User: A phenylalanine sits among small hydrophobic residues, a lysine and a glutamate on a helical face of my target, a DUF1569 domain-containing protein from Chitinophagaceae.

The target is: MQNLFQPESATGIVMRIARLKPAAKALWGKMNAAQMLAHCKAPLEVALGDRILKHSFIGWLFGKLAKKKMLKEPPFQHNLPTDGSFVVKDERVFSDEQEQLFTLIKRFAEADPQTIAARVHPFFGKMTIDEWGILQWKHLDHHLRQFGV

The starting nanobody is: QVQLQESGGGLVQAGGSLRLSCATSTHALYLYVMAWFRQAPGKEREFVAVLDAGGSSTDYANSVKNRFTISRDNAKNTVYLQMNSLKPEDTAVYYCAAQLPPPNLTNLDGYTNWGQGTQVTVSS

Predicted structure:
Amino acid sequence: MQNLFQPESATGIVMRIARLKPAAKALWGKMNAAQMLAHCKAPLEVALGDRILKHSFIGWLFGKLAKKKMLKEPPFQHNLPTDGSFVVKDERVFSDEQEQLFTLIKRFAEADPQTIAARVHPFFGKMTIDEWGILQWKHLDHHLRQFGV
Amino acid sequence: QVQLQESGGGLVQAGGSLRLSCATSTHALYLYVMAWFRQAPGKEREFVAVLDAGGSSTDYANSVKNRFTISRDNAKNTVYLQMNSLKPEDTAVYYCAAQLPPPNLTNLDGYTNWGQGTQVTVSS
Repeated sequence: MQNLFQPESATGIVMRIARLKPAAKALWGKMNAAQMLAHCKAPLEVALGDRILKHSFIGWLFGKLAKKKMLKEPPFQHNLPTDGSFVVKDERVFSDEQEQLFTLIKRFAEADPQTIAARVHPFFGKMTIDEWGILQWKHLDHHLRQFGV
Repeated sequence: QVQLQESGGGLVQAGGSLRLSCATSTHALYLYVMAWFRQAPGKEREFVAVLDAGGSSTDYANSVKNRFTISRDNAKNTVYLQMNSLKPEDTAVYYCAAQLPPPNLTNLDGYTNWGQGTQVTVSS
């Protein structure tokens, strides 16, 4: 099971991001490569405490079922719903977004996993260290697959 | 910011060997591109060796190829430069440097974290 806290898993993600070209085309969805990189920052910011989202009652109610599905099978299904605050429609600079995403992955890998797991996920609720690591990896993997890397 | 501290420099005769160490402050060293640079008196800092993130790829300046080896020990959070068949031309201050992956691994402008340097002097 791939987990972003694990050295091999994190290194694999970083190397895939490094291979992504600015002109890469999405295999599905509407984002360009720079927008995808910007989108990928948000879940890491939530894990690191840089981004605070309010719990929705509806998200809370269905979050446990959604978490169970998300942990079950790699890869994620195409065009899954995302939080509206994570949607990126504006122009982005690829090199800036790539650098910022690498920095967030580094911070995640260097963070105390207990500190990350102490946070309550705004949609999925309380998660274990392994659940945080698996979901972060699967989200990155999903979007990297979206762009053929 | 990851902190870097070089050690292992000194005086050595031509043809000799020396191993430099770069202690790092991160337990996630495997995510960094790690490199050695050197600067001789009156010269610009120049690339010596680089180890890509994950450790699968290395590259070397032509002047040191087949004589120097970059390596790392993730358990000790340390990067090494093994220097064999040393020449007087290798005399320089050697710097350890780190960056997150970029498109250009040998350009010193990409490295954001630097050690203070360790002196290597090769006598003829």

How do they meet?

Expert: Every structure and binding outcome here is predicted rather than measured. Numbering is sequential along each chain, with no antibody scheme. The binder's CDR1 loop lies across target P7, A10, V14, I105, K106 and A109, and hydrogen-bonds to target E110. Its CDR3 loop rests against the phenylalanine, target F102.

User: Is G54A an upgrade over the starting design?

Expert: No, it's a predicted downgrade. Binder G54, in CDR2, only grazes target T11, yet with alanine the complex has no reliable pose. The loop may need glycine's small size or backbone freedom.

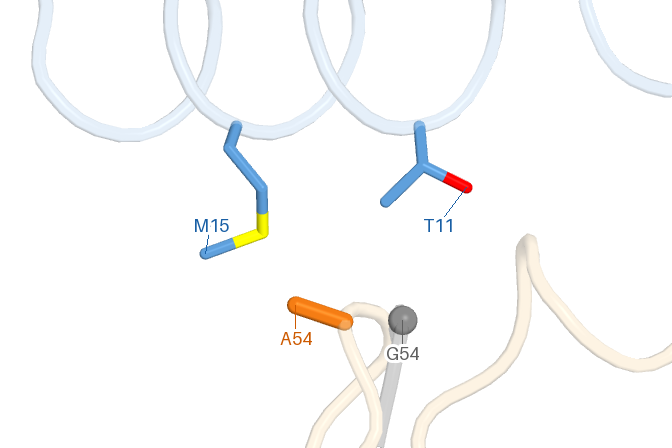
G54A is shown near target T11 and M15, with the old side chain gray, the new one orange and target residues blue. Only one of the repeated predictions is pictured each time, with dashes for its possible hydrogen bonds; the discussion ignores those that don't recur across predictions.

User: How does Y30L alter the way the binder recognises the target?

Expert: Predicted recognition worsens. Binder Y30, in CDR1, lies against target P7, and leucine leaves the docking uncertain. Aromatic rings often stack well on proline, which a branched aliphatic chain may not reproduce.

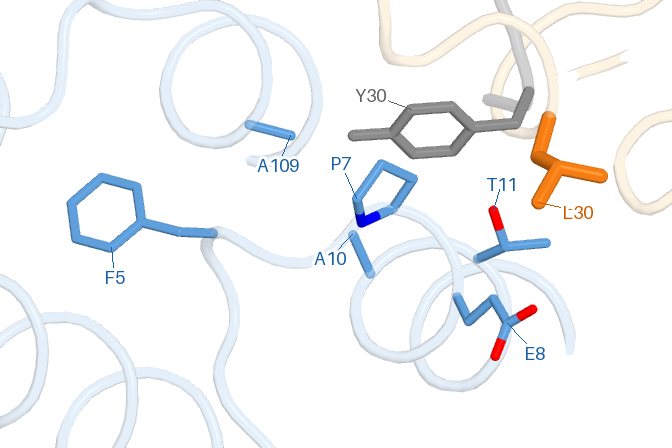
Y30L is shown with target P7, A10 and T11.

User: Assess whether Y32G damages binding.

Expert: It does; predicted binding suffers badly. Binder Y32, in CDR1, leans on target K106 and hydrogen-bonds to target E110. Glycine has no side chain for either job, and no dependable pose emerges.

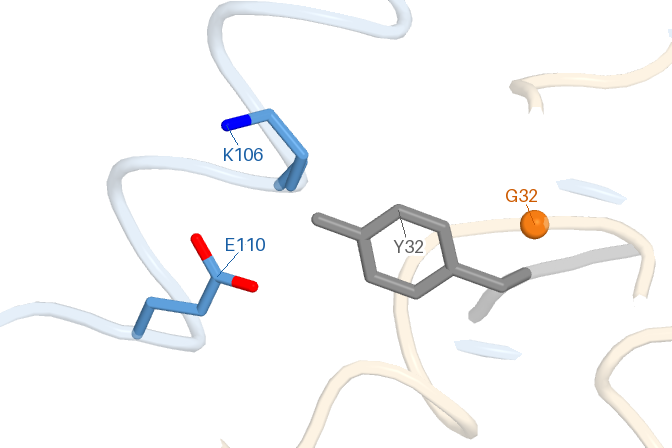
Y32G is laid onto the earlier design's pose beside target K106 and E110.

User: Is the Y32W variant a stronger binder than the running best?

Expert: No, it is predicted to be weaker, and its placement is uncertain. Tryptophan is aromatic but bulkier and lacks the hydroxyl, so it may fit less well against target K106 and E110.

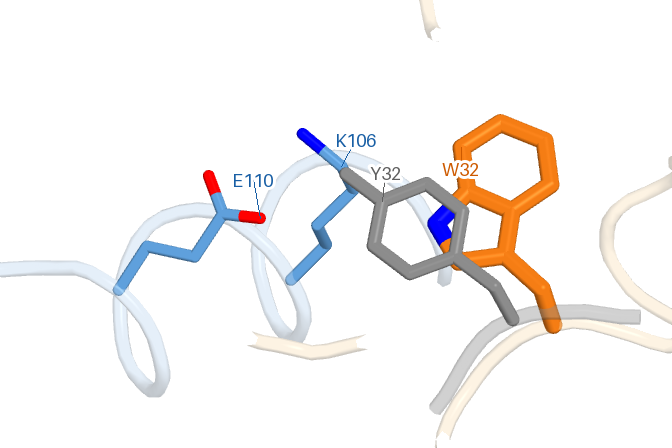
Y32W is shown with target K106 and E110.

User: Is A53P an upgrade for binding?

Expert: Yes, it's a predicted upgrade and becomes the running best. Binder A53, in CDR2, only brushes target T11 and M15, whereas proline settles against that methionine. Binder H27 also gains a hydrogen bond to the backbone of target E110. Proline's ring plausibly adds nonpolar surface while stiffening the loop.

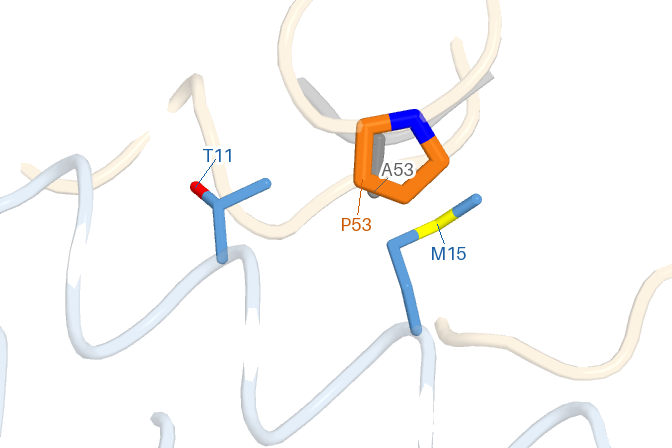
A53P is shown with target T11 and M15.

User: How does T26S alter recognition?

Expert: Predicted recognition is essentially unchanged, so threonine stays. Both residues hydrogen-bond from CDR1 to target E110, suggesting that threonine's extra methyl group contributes little.

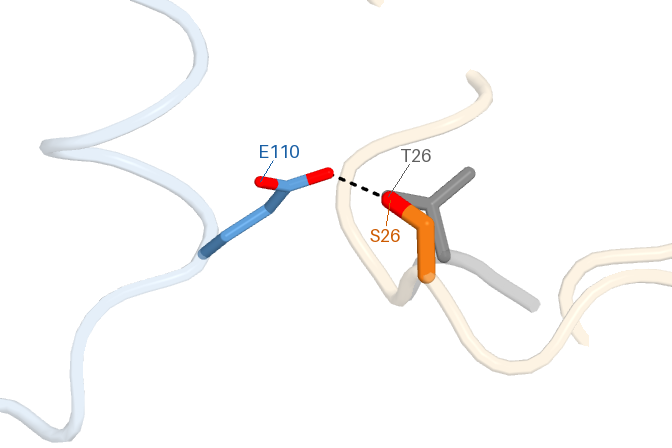
T26S is shown beside target E110.

User: Does Y30F damage binding?

Expert: It does; computed binding suffers greatly. Tyrosine's contact with target P7 gives way to an unresolved pose. Only the hydroxyl is removed, so a ring alone seems insufficient. That hydroxyl shows no hydrogen bond to the target, however, and the contacts don't explain so large a loss.

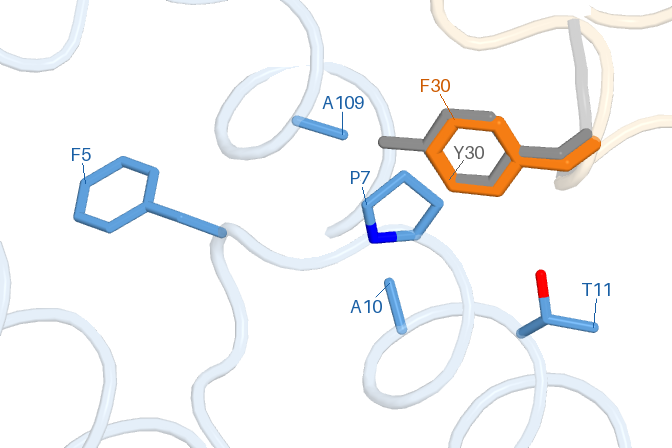
Y30F is shown with target F5, P7 and A10.

User: Is the L31E variant stronger than the running best?

Expert: No, it is predicted to be far weaker. Binder L31, in CDR1, nestles among target A10, V14, I105 and K106; glutamate yields no trustworthy pose. Burying a charge in this largely nonpolar patch is probably costly, despite the nearby lysine.

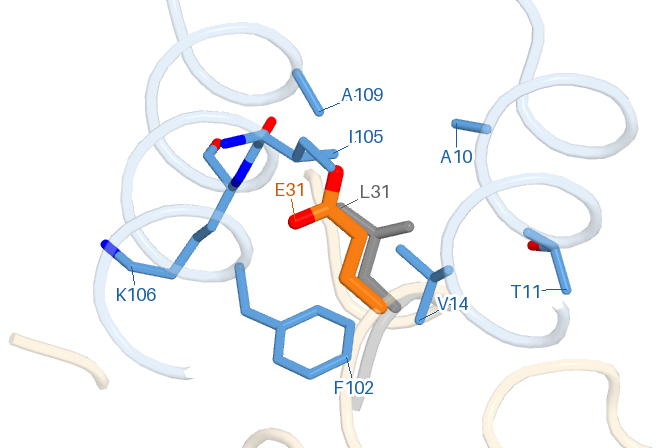
L31E is laid onto the earlier design's pose among target A10, V14, I105 and K106.

User: Is L31F an upgrade?

Expert: No, it's a large predicted downgrade. Leucine's fit among the same target residues is replaced by uncertain docking. Phenylalanine is hydrophobic too, so its larger, flat ring may be the obstacle.

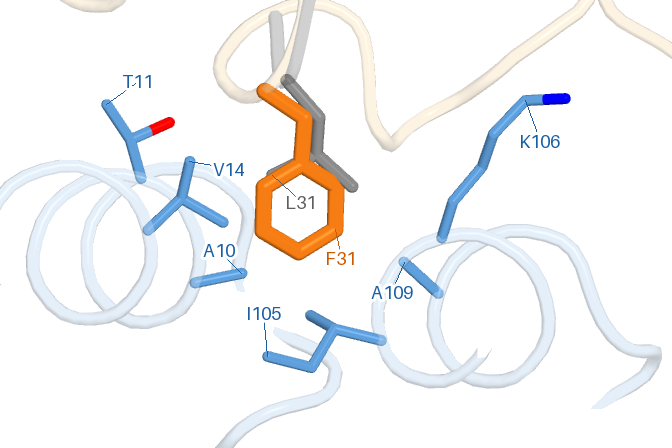
L31F is shown among target A10, V14, I105 and K106.

User: What does L31S do to recognition?

Expert: Predicted recognition worsens sharply, with no convincing pose. Small, polar serine probably cannot fill leucine's place between target V14 and I105. Together, the mutations at this position suggest a need for both nonpolar character and a matching shape.

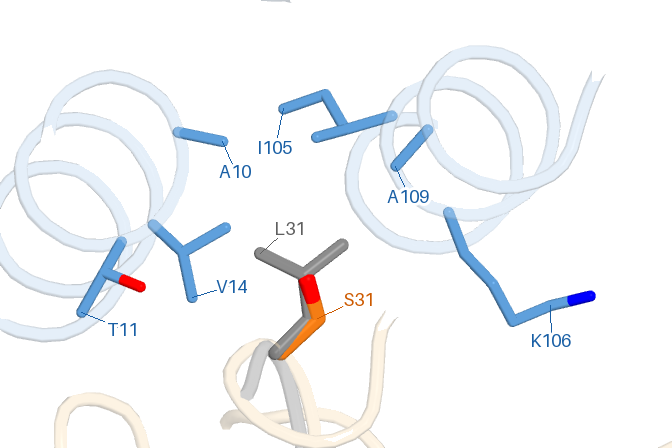
L31S is laid onto the earlier design's pose among target A10, V14, I105 and K106.

User: Assess whether T26R damages binding.

Expert: It doesn't; predicted binding is about the same, and the running best stands. Arginine loses threonine's hydrogen bond to target E110 and finds no lasting partner, despite its opposite charge. Binder Y30 and L31 both gain contact with target T11, so either that compensates or the bond matters little.

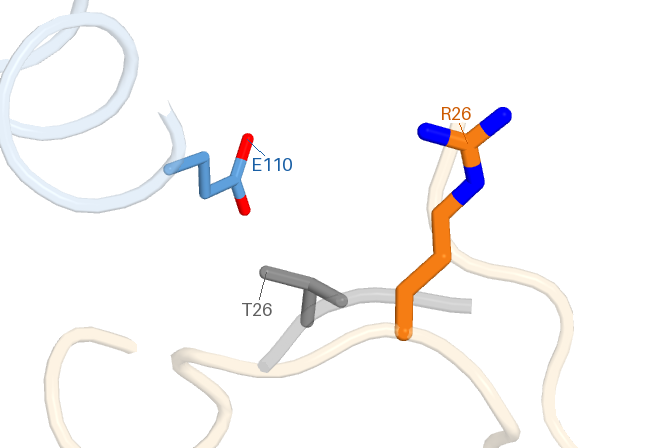
T26R is shown beside target E110.

User: Is the G55D+P101G variant a stronger binder than the running best?

Expert: Yes, it is predicted to be stronger, and both mutations carry forward. Binder position 55, in CDR2, has no persistent target contact either way. In CDR3, binder P101 presses on target V14 and F102, while glycine merely skims target A18 and F102. Binder H27 also loses its hydrogen bonds to the backbone of target A109 and E110. These losses don't explain the gain, and neither mutation can be credited alone.

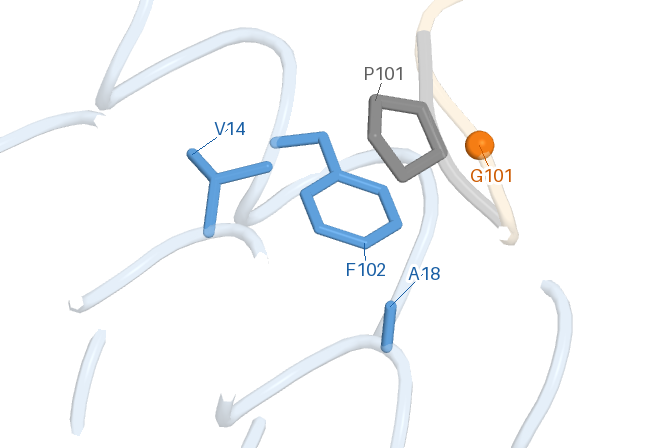
P101G is shown with target V14, A18 and F102.

User: Is L100Q+G101W an upgrade over that?

Expert: No, it's a predicted downgrade. In CDR3, glutamine keeps leucine's contact with target K106 but loses target F102. Tryptophan lies against target A18, Q98 and F102 and hydrogen-bonds to that Q98. Binder H27 and Y32 gain hydrogen bonds to the target's A109 backbone and E110, respectively, and binder A28 meets target A109. Losing leucine's nonpolar packing or accommodating tryptophan may outweigh these additions; the effects can't be separated.

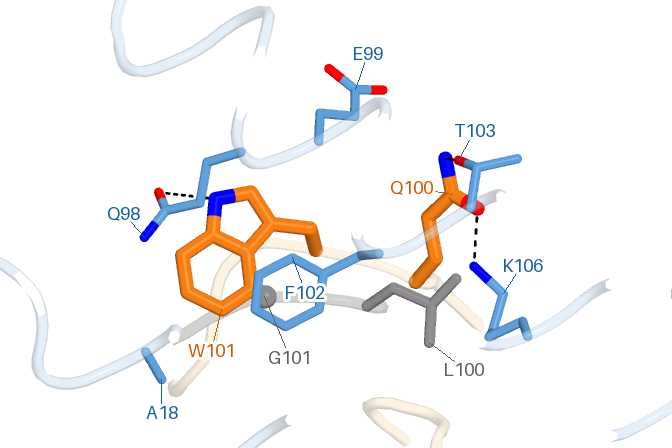
L100Q+G101W is shown with target A18, Q98, F102 and K106.

User: How does V33T alter recognition?

Expert: Predicted recognition improves greatly, making this the running best. Neither valine nor threonine at this CDR1 position keeps contact with the target, so the contacts offer no explanation. Swapping a methyl for a hydroxyl might help arrange the neighbouring binder residues L31 and Y32.

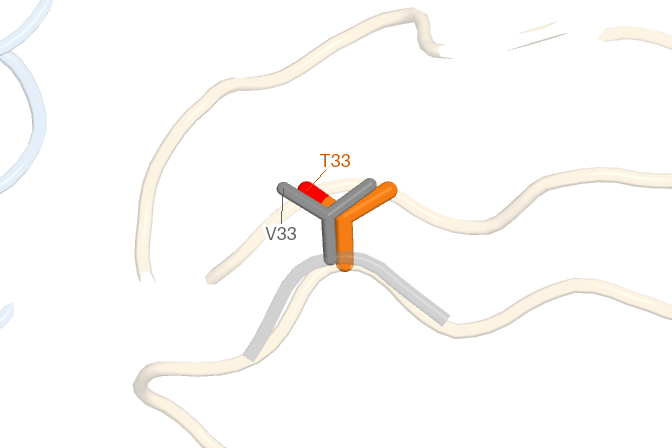
V33T is shown with no target residue close enough to draw.

User: Assess whether D52S+N107D damages binding.

Expert: It does; modelled binding suffers. Binder positions 52, in CDR2, and 107, in CDR3, lack stable target contacts before and after. Binder P102, though, shifts from target F102 to target M15. Relocating a negative charge may rearrange the loops, but either mutation could be responsible.

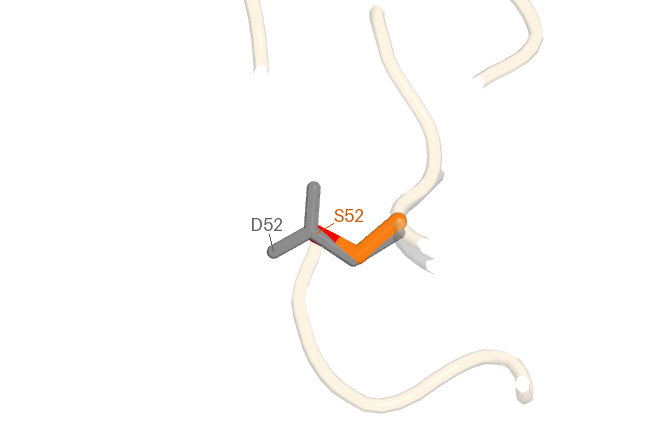
D52S is shown with no target residue within drawing range.

User: Is the T106R variant stronger than the running best?

Expert: No, it is predicted to be weaker. Neither residue at this CDR3 position engages the target consistently, leaving the loss unexplained by contacts. A long, charged side chain might disturb the loop.

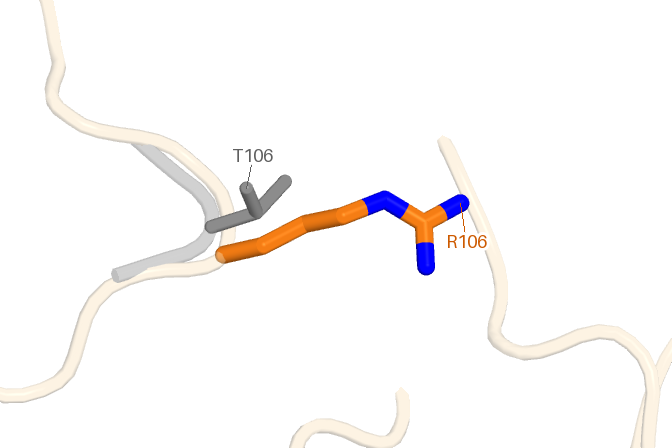
T106R is shown with no target residue near enough to include.

User: Is Y30W+G101L an upgrade?

Expert: No, it's a large predicted downgrade. In the running best, binder Y30 rests on target P7 and binder G101 grazes target V14 and F102. With both enlarged, the binder can't be placed reliably. That fits the earlier sensitivity of binder position 30, though the leucine may contribute too.

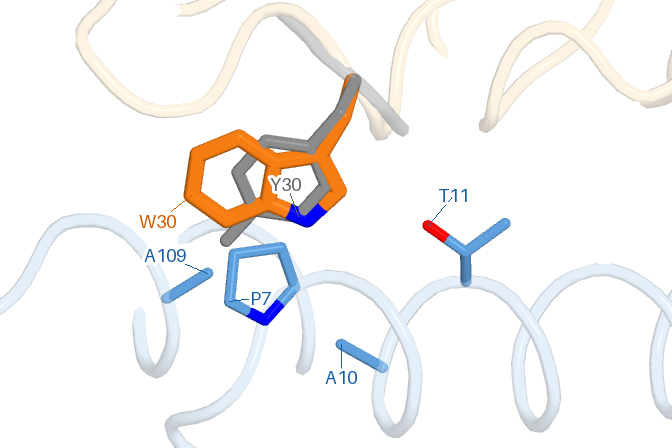
Y30W is shown with target P7, A10, T11 and A109.

User: Which design comes out best overall?

Expert: The one carrying V33T+A53P+G55D+P101G, which has a confidently modelled interface and is predicted to bind far better than the start.

Its sequence is: QVQLQESGGGLVQAGGSLRLSCATSTHALYLYTMAWFRQAPGKEREFVAVLDPGDSSTDYANSVKNRFTISRDNAKNTVYLQMNSLKPEDTAVYYCAAQLGPPNLTNLDGYTNWGQGTQVTVSS

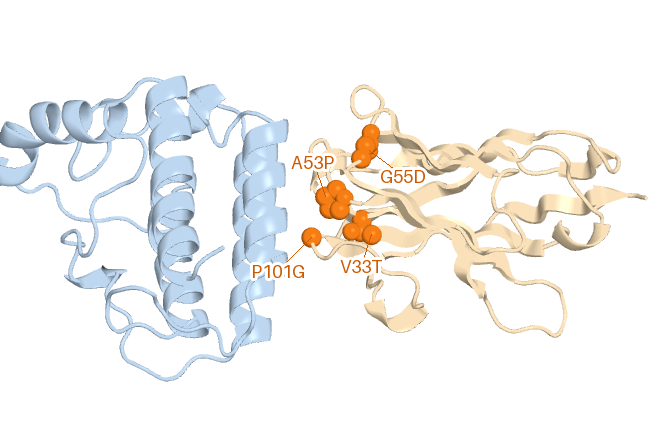
The whole final complex is shown with the target pale blue, the binder pale orange and the side chains of V33T+A53P+G55D+P101G as orange spheres.

User: What does this target want from a binder?

Expert: The predictions favor closely fitted, mostly nonpolar packing across its helices. In CDR1, that means leucine at binder position 31 among target A10, V14, I105 and K106, flanked by tyrosines at 30, on target P7, and 32, on target K106. Binder L100 and P102 cover target F102, while binder P53 and P103 cover target M15. At the polar edge, binder T26 and H27 hydrogen-bond to target E110 and binder A28 rests against it, although position 26 also accepts serine or arginine.

Away from the main contacts, they favor threonine at binder position 33, glycine at 54, and D55 with G101 as a pair. They argue against replacing either CDR1 tyrosine, even with another aromatic, and against charged, small polar or bulky residues at binder position 31. They also disfavor L100Q+G101W despite its added contacts, and T106R and D52S+N107D, whose side chains make no lasting contact with the target.